# Substitutions in a minibinder against a TPM domain-containing protein

The target is a TPM domain-containing protein from Bacteroidota.

Target sequence: MGKKKHKFLSSKDEKKIIEAIQKAEKNTSGEIRVHIEFESSPNHFDKALEVFEQLEMHRTKDRNGVLFHVSPTDHNFTIIGDKGIDQVTPDDFWDDIKEEVIKHFKKEHYAKGLCEGIKKTGKELKKYFPYQEDDTNELPDEISYS

Starting binder sequence: MSKKDFVEAFFYARKLGLSREEAVELALKAIAELDPEISEEIYRLGKRLLEVGEEYSIANEPWEFENEELFEKAEELAEKRKREKRKQ

Predicted starting complex, target first:
Amino acid sequence: MGKKKHKFLSSKDEKKIIEAIQKAEKNTSGEIRVHIEFESSPNHFDKALEVFEQLEMHRTKDRNGVLFHVSPTDHNFTIIGDKGIDQVTPDDFWDDIKEEVIKHFKKEHYAKGLCEGIKKTGKELKKYFPYQEDDTNELPDEISYS
Amino acid sequence: MSKKDFVEAFFYARKLGLSREEAVELALKAIAELDPEISEEIYRLGKRLLEVGEEYSIANEPWEFENEELFEKAEELAEKRKREKRKQ
């Protein structure tokens, strides 16, 4: 049987998440992607880094790509911010964003959690990587699955 | 103790405000107090976490915690560490 792609997120959910990404990217030159990981792993931070590489997310002008990596199987949420973000943000930069997402995930409101997390990410990244009119969309917005 | 337990303890320690190096040390100590036979894979994972932290800004949190005893031990050790730092 194939991946559980649509059992976790409906087509309506996917549309809401993609719209949230597009809105967030109007505030920041940072690029946000979501990946849903159905395979179990003892080490989701490394799995997320593998996905980050496979999606070529380092290919932004300012090294400011952000990956939201979600494992419904292992109930695990990982955020990867590229080197450009790491170099300019404080150690607790993701804490409030992560807490917002996890709050909704505990209620099984996955699309809502992702949308709110993405919205907050765009707002917080604006402080370091504000959107500029000459910016081009550097990464795809569609949700990735494996 | 599993790799998953170690990774979760590490990121829990980061959430409590510890540096990456302190978080590795605390996670290892918490596991050792509950299961003294720590595999070489876990030590390598600790080194890996430090290496990736030099390149990436990473946050990780499960939304269903499975090993409550480990997190209670990690929190206990973190509080003890804070008290010892204030005395110095």

All structures and binding effects here are computed rather than measured, and may be mistaken.

## Asparagine in place of Trp63

The binder's loop residue Trp63 nestles among target residues including Val70, Phe77, Ile102 and Phe105, and its backbone hydrogen-bonds to target His75. Where does this mutant stand against the starting design in predicted binding?

Far behind, with no reliable placement on the target. A small polar amide probably cannot fill this largely hydrophobic pocket. The starting sequence remains the working design.

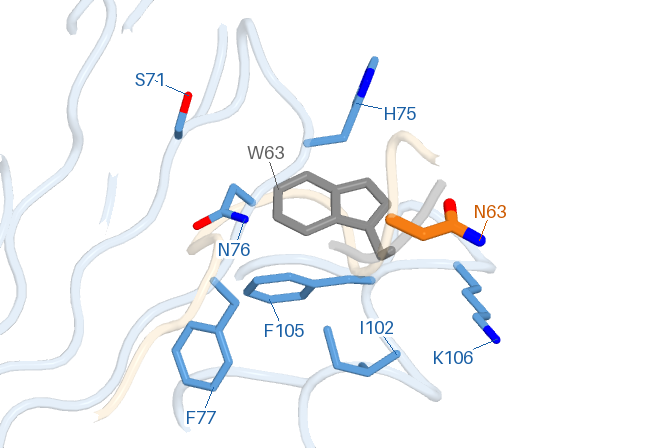
Asparagine (orange) in place of Trp63 (gray), overlaid on the earlier pose, with target residues including Phe77, Ile102 and Phe105 in blue. The close-ups each come from a single predicted structure, whose polar contacts are dashed; the text counts only contacts that most of the models share.

## Arginine in place of Leu45, leucine in place of Arg48, asparagine in place of Glu55

On the binder's third helix, Leu45 and Arg48 lean on target Phe45, while Arg48 and Glu55 form salt bridges to target Asp46 and Lys83, respectively. How does predicted affinity change?

It falls sharply. Arg45 takes over the bridge to target Asp46, but Leu48 and Asn55 only graze the target. Lost packing and charge pairing may both contribute.

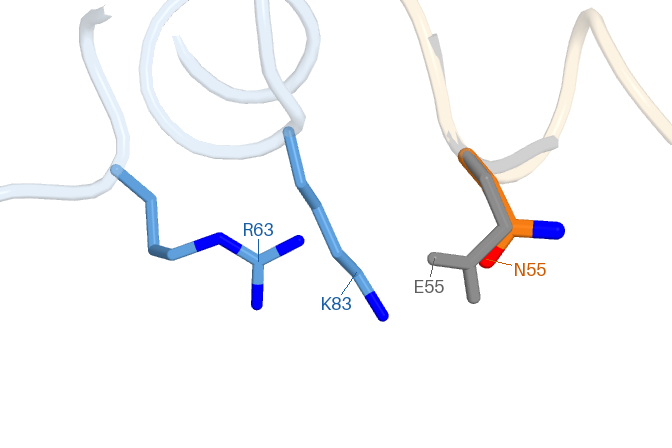
Asparagine in place of Glu55, with target Arg63 and Lys83.

## Leucine in place of Arg14

Arg14, on the binder's first helix, just brushes target Asp91. Is this substitution expected to increase affinity?

No, a decrease is expected. Leu14 makes no lasting contact, and binder Glu55 loses its backbone bond to target Lys83. A positive charge near Asp91 may help even at a distance.

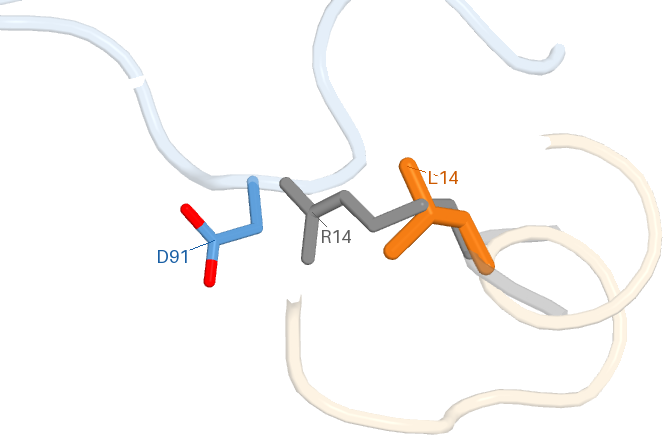
Leucine in place of Arg14, with target Asp91.

## Glutamate in place of Ile58

Ile58, on the binder's strand, rests against target Ile80. Is the predicted effect enhancing, neutral or detrimental?

Strongly detrimental. Glu58 lies against target Phe45 instead, and binder Val7 loses that ring. Placing a charge among hydrophobic side chains is the likely cost.

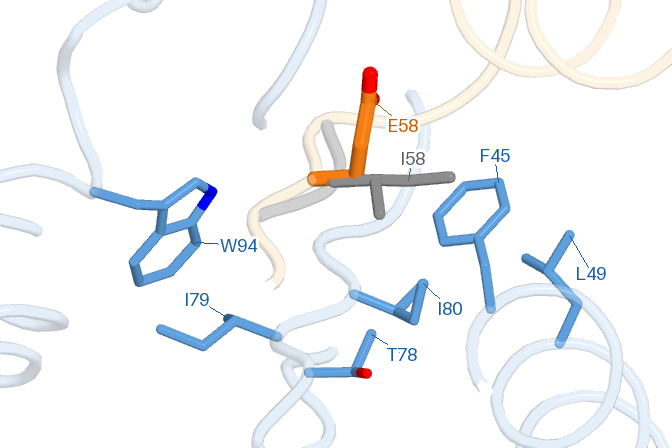
Glutamate in place of Ile58, with target residues including Phe45, Leu49 and Ile80.

## Histidine in place of Leu45

Binder Leu45 helps cover target Phe45. How does this mutant stack up against the working design in modelled binding?

Well behind it. His45 hydrogen-bonds to target Asn43, but neither it nor binder Phe11 now covers Phe45. One polar bond seems poor compensation for that packing.

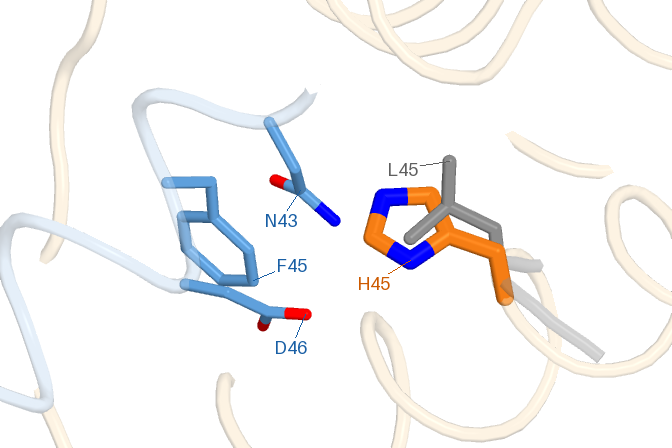
Histidine in place of Leu45, with target Asn43, Phe45 and Asp46.

## Arginine in place of Lys4, leucine in place of Arg14, valine in place of Arg20

Binder Lys4 lies against target Pro42 and shares a backbone bond with it. Arg14 skims target Asp91, and Arg20, on the second helix, has no regular partner. Does the mutant bind better in the model?

No, much worse. Arg4 reaches target His44 and Asp74, while Leu14 and Val20 make no lasting contact. Binder Glu55 loses its salt bridge, and Ile58 leaves target Ile80. Leu14 is unfavorable alone, but the other shares are unknown.

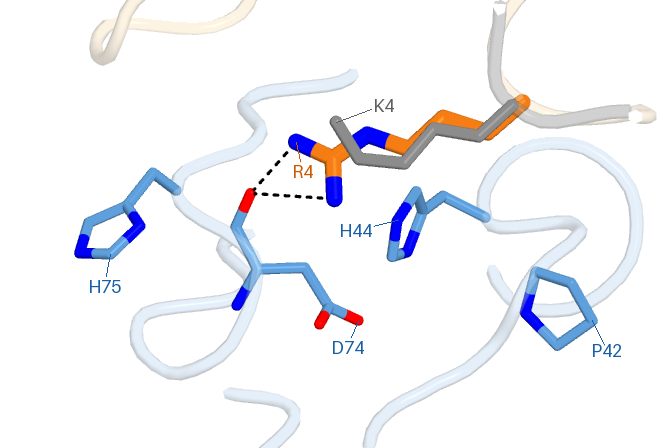
Arginine in place of Lys4, with target Pro42, His44, Asp74 and His75.

## Isoleucine in place of Val7, histidine in place of Arg48, phenylalanine in place of Trp63

Binder Val7 touches target Phe45, Arg48 pairs with target Asp46, and Trp63 fills its pocket. Where does this mutant stand in predicted binding?

Far behind the working design. Ile7 adds target Asn43 and His44, but His48 offers Asp46 only a hydrogen bond. Phe63 keeps part of the pocket, losing target Pro72, Phe77, Lys106 and Tyr110. The smaller ring and missing salt bridge are both plausible causes.

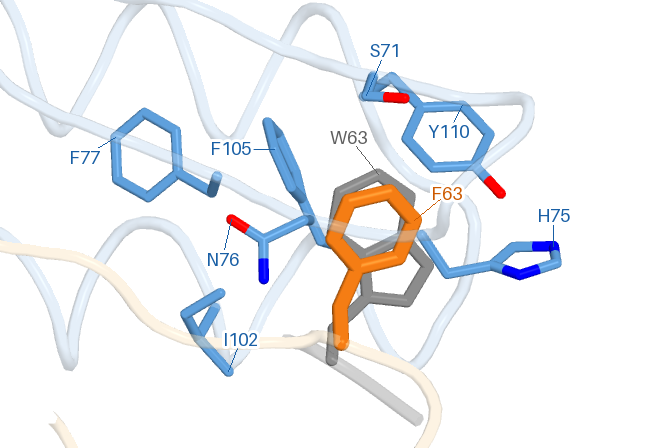
Phenylalanine in place of Trp63, with target residues including His75, Phe77, Ile102 and Phe105.

## Lysine in place of Arg20

Binder Arg20 has no consistent contact with the target. What happens to predicted affinity?

It holds about steady, and the working design is unchanged. Lys20 keeps the charge and likewise finds no partner. Binder Glu55 loses its backbone bond to target Lys83 here too, so that loss probably does not explain the Leu14 result.

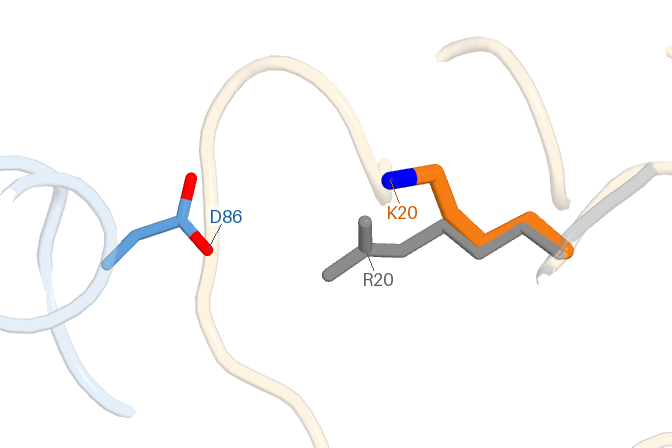
Lysine in place of Arg20, with target Asp86.

## Asparagine in place of Glu8

Glu8, on the binder's first helix, makes no lasting target contact. Is affinity expected to increase?

Yes, and this mutant becomes the working design. Asn8 hydrogen-bonds to target His44, binder Arg14 gains a salt bridge to target Asp91, and binder Ser57 adds a backbone bond to target Trp94. The shorter, neutral amide may let the helix settle more snugly.

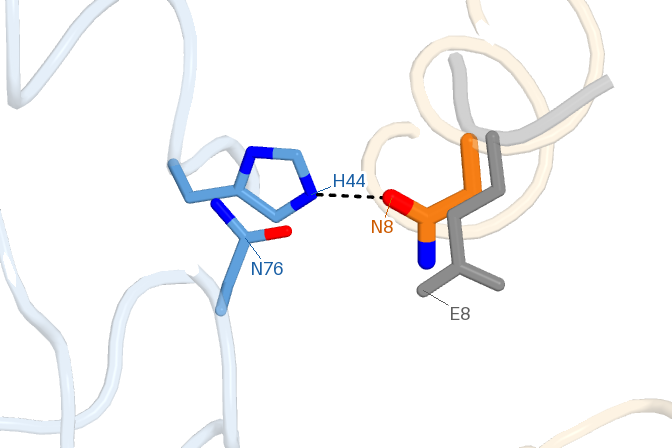
Asparagine in place of Glu8, with target His44 and Asn76.

## Methionine in place of Glu61

Glu61, on the binder's strand, pairs backbones with target Phe77, touches Ile102 and forms a salt bridge with Lys98. Is the predicted effect enhancing, neutral or detrimental?

Detrimental. Met61 keeps the backbone bond and packing, and also touches target Glu99, but cannot pair with Lys98's charge. A new bridge from binder Lys15 to Glu99 apparently does not compensate.

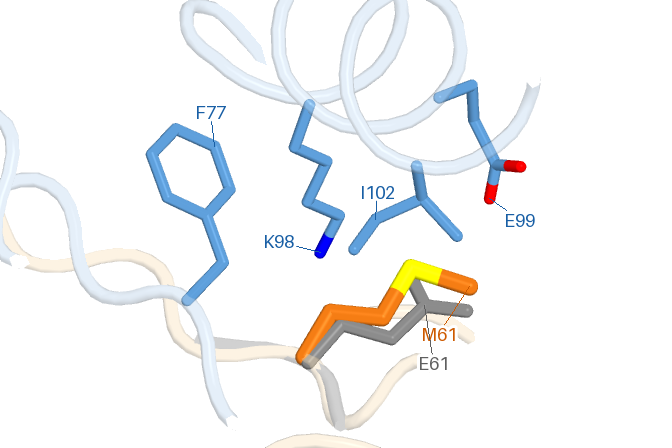
Methionine in place of Glu61, with target Phe77, Lys98, Glu99 and Ile102.

## Proline in place of Arg14, glutamine in place of Leu45, lysine in place of Glu64

Binder Arg14 now pairs with target Asp91, Leu45 grazes target Asn43 and Asp46, and the loop residue Glu64 rests on target His75. How does this mutant compare with the working design in modelled binding?

It falls far behind, and no dependable binding arrangement emerges. Proline removes a salt bridge and may disrupt the first helix, though the substitutions cannot be judged separately.

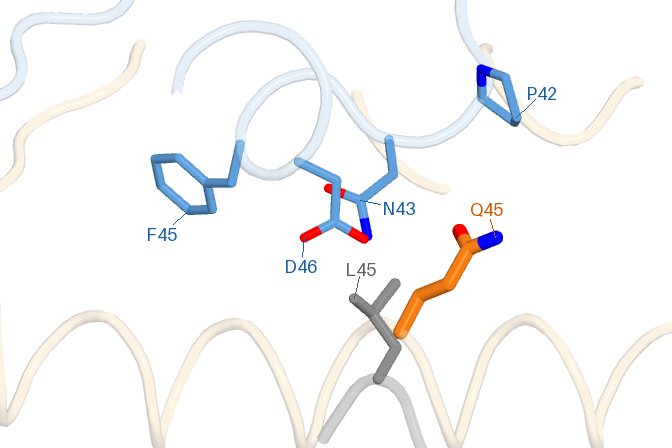
Glutamine in place of Leu45, with target Pro42, Asn43, Phe45 and Asp46.

## Arginine in place of Lys4, isoleucine in place of Leu49, leucine in place of Ala74

Binder Lys4 now contacts target Pro42 and His44 and pairs with Asp74. Binder Leu49 touches target Phe45, while Ala74, on the fourth helix, has no target partner. Does the mutant bind better in the model?

Yes, and all three substitutions enter the working design. Arg4 keeps lysine's contacts and adds a hydrogen bond to target Ser41's backbone. Ile49 stays on Phe45, Leu74 remains unengaged, and binder Arg20 gains a bridge to target Asp91. The added polar contacts may explain the gain, but no single substitution can be credited, and Arg4 also appears in an earlier unfavorable combination.

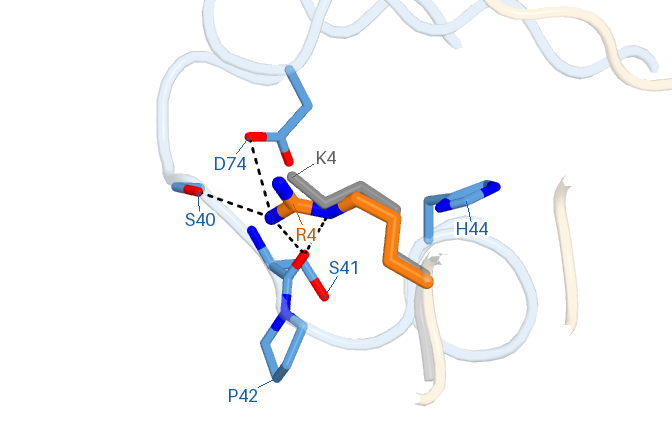
Arginine in place of Lys4, with target Ser40, Ser41, Pro42, His44 and Asp74.

## Leucine in place of Ala13, histidine in place of Gly53, methionine in place of Glu61

Binder Ala13, on the first helix, has no target partner. Gly53, on the third, skims target Asp86, and Glu61 pairs with target Lys98. Where does this mutant stand in predicted binding?

Behind the working design. Leu13 and His53 add little contact, while Met61 loses Lys98, which could by itself account for the decline.

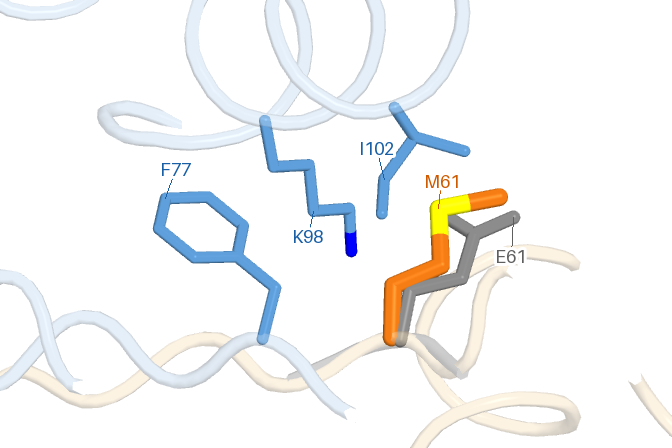
Methionine in place of Glu61, with target Phe77, Lys98 and Ile102.

## Tyrosine in place of Arg4, lysine in place of Arg48, tryptophan in place of Tyr56

Binder Arg4 and Arg48 pair with target Asp74 and Asp46, respectively. The binder's loop residue Tyr56 sits against target Leu49, Phe52 and Ile80. How does predicted affinity change?

It drops steeply, and the binder's position becomes uncertain. Tyr4 gives up a charge and Trp56 may crowd its site, but the cause is unresolved.

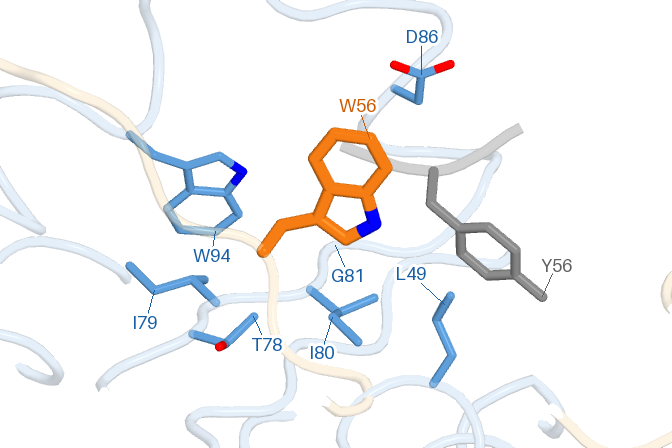
Tryptophan in place of Tyr56, overlaid on the earlier pose, with target residues including Leu49, Ile80 and Gly81.

## Methionine in place of Glu61, in the current working design

Binder Glu61 still pairs with target Lys98. Is methionine alone expected to increase affinity in this background?

No, a decrease is expected. Met61 retains target Phe77 and Ile102, and binder Lys15 again reaches target Glu99. The repeated result suggests that the Lys98 salt bridge matters.

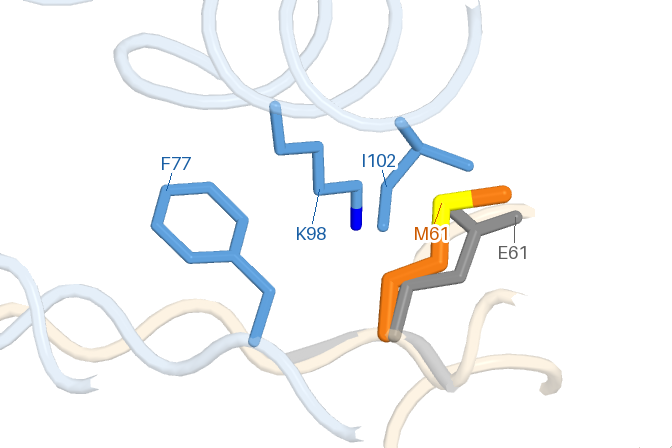
Methionine in place of Glu61, beside target Phe77, Lys98 and Ile102.

## Histidine in place of Gly53, glutamine in place of Asn60, methionine in place of Glu61

Binder Gly53 skims target Asp86. On the binder's strand, Asn60 hydrogen-bonds to target Thr78 and Glu61 pairs with target Lys98. Is the predicted effect enhancing, neutral or detrimental?

Detrimental. His53 reaches target Phe45, and Gln60 keeps Thr78 while adding Asn76. However, Met61 lacks the salt bridge, and binder Arg4, Val7 and Asn8 all lose target His44, which probably outweighs the added packing.

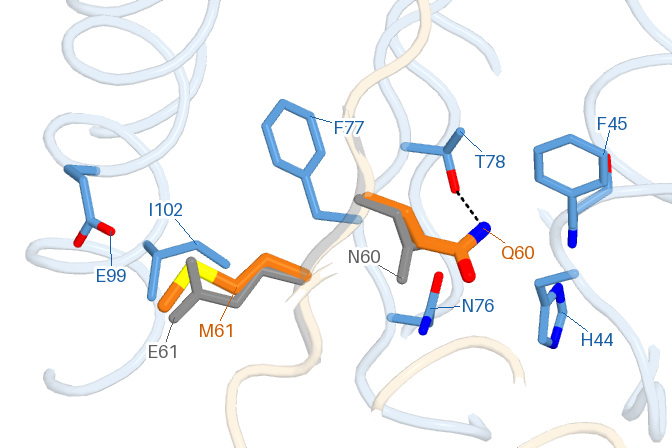
Methionine in place of Glu61 and glutamine in place of Asn60, with target residues including Asn76, Thr78 and Ile102.

## Glutamine in place of Arg4, lysine in place of Leu45, aspartate in place of Ser57

Binder Arg4 pairs with target Asp74, and Leu45 touches target Asn43. Ser57, on the binder's strand, hydrogen-bonds to target Gly81 and Trp94 beside Asp86. How does this mutant stack up in modelled binding?

Far behind the working design. Gln4 loses its salt bridge, although Lys45 gains one to target Asp46. Asp57 adds a hydrogen bond to target Thr89 but brings its negative charge close to Asp86, so repulsion may contribute.

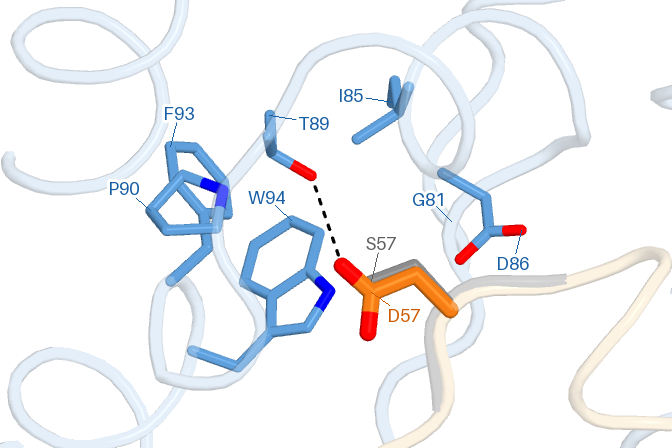
Aspartate in place of Ser57, with target residues including Gly81, Asp86, Thr89 and Trp94.

## Methionine in place of Leu45, isoleucine in place of Val52, asparagine in place of Tyr56

Binder Leu45 touches target Asn43, the third helix's Val52 meets target Phe45 and Leu49, and Tyr56 covers target Leu49, Phe52 and Ile80. Does the mutant bind better in the model?

No, far worse. Met45 and Ile52 keep their predecessors' contacts. Asn56 hydrogen-bonds to target Gly81's backbone but leaves Leu49 and Phe52, and binder Val7 and Asn8 lose target His44. The missing aromatic ring is a likely, though unisolated, cause.

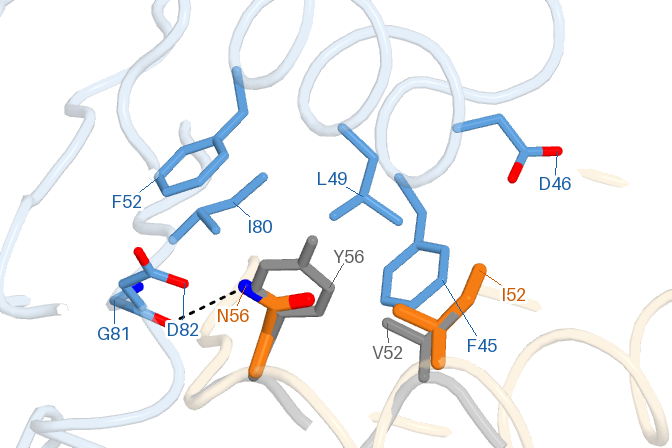
Asparagine in place of Tyr56 and isoleucine in place of Val52, with target residues including Phe45, Leu49, Phe52 and Ile80.

## The final design and the target's preferences

The best design overall carries Arg4, Asn8, Ile49 and Leu74. It is predicted to bind better than the starting design, with a confidently modelled interface.

Final binder sequence: MSKRDFVNAFFYARKLGLSREEAVELALKAIAELDPEISEEIYRLGKRILEVGEEYSIANEPWEFENEELFEKLEELAEKRKREKRKQ

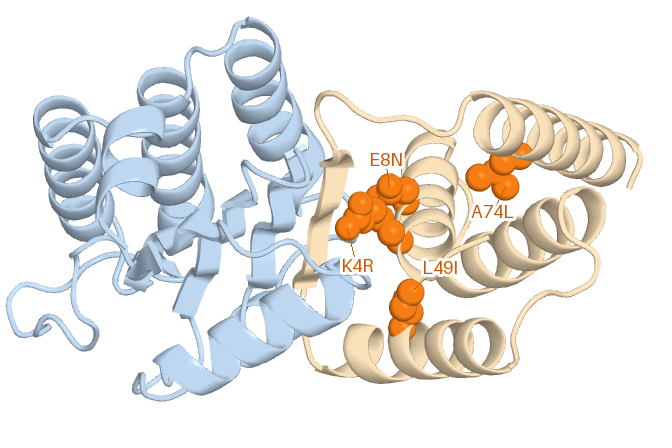
The whole final complex, with the target pale blue, the binder pale orange and the side chains that differ from the start as orange spheres.

The predictions favor a binder whose strand pairs backbones with target Phe77, Ile79 and Gly81, flanked by hydrophobic anchors. Binder Trp63 supplies a large ring for the pocket around target Ile102 and Phe105. Binder Val7, Phe11, Ile49, Val52, Tyr56 and Ile58 cover the patch formed by target Phe45, Leu49, Phe52 and Ile80. Leucine is preferred at binder position 45, though only histidine was tried there alone.

Around these anchors, the predictions favor matched polar partners: binder Glu61 for target Lys98, Asn8 for target His44, and Arg14 near target Asp91. With evidence only from combined substitutions, they also support positive side chains at binder positions 4 and 48, facing target Asp74 and Asp46.

They disfavor shrinking binder Trp63, putting a negative charge at position 58, and trading the charges at positions 14 and 61 for hydrophobic side chains. Less certainly, they argue against replacing binder Tyr56 or placing an acid beside target Asp86.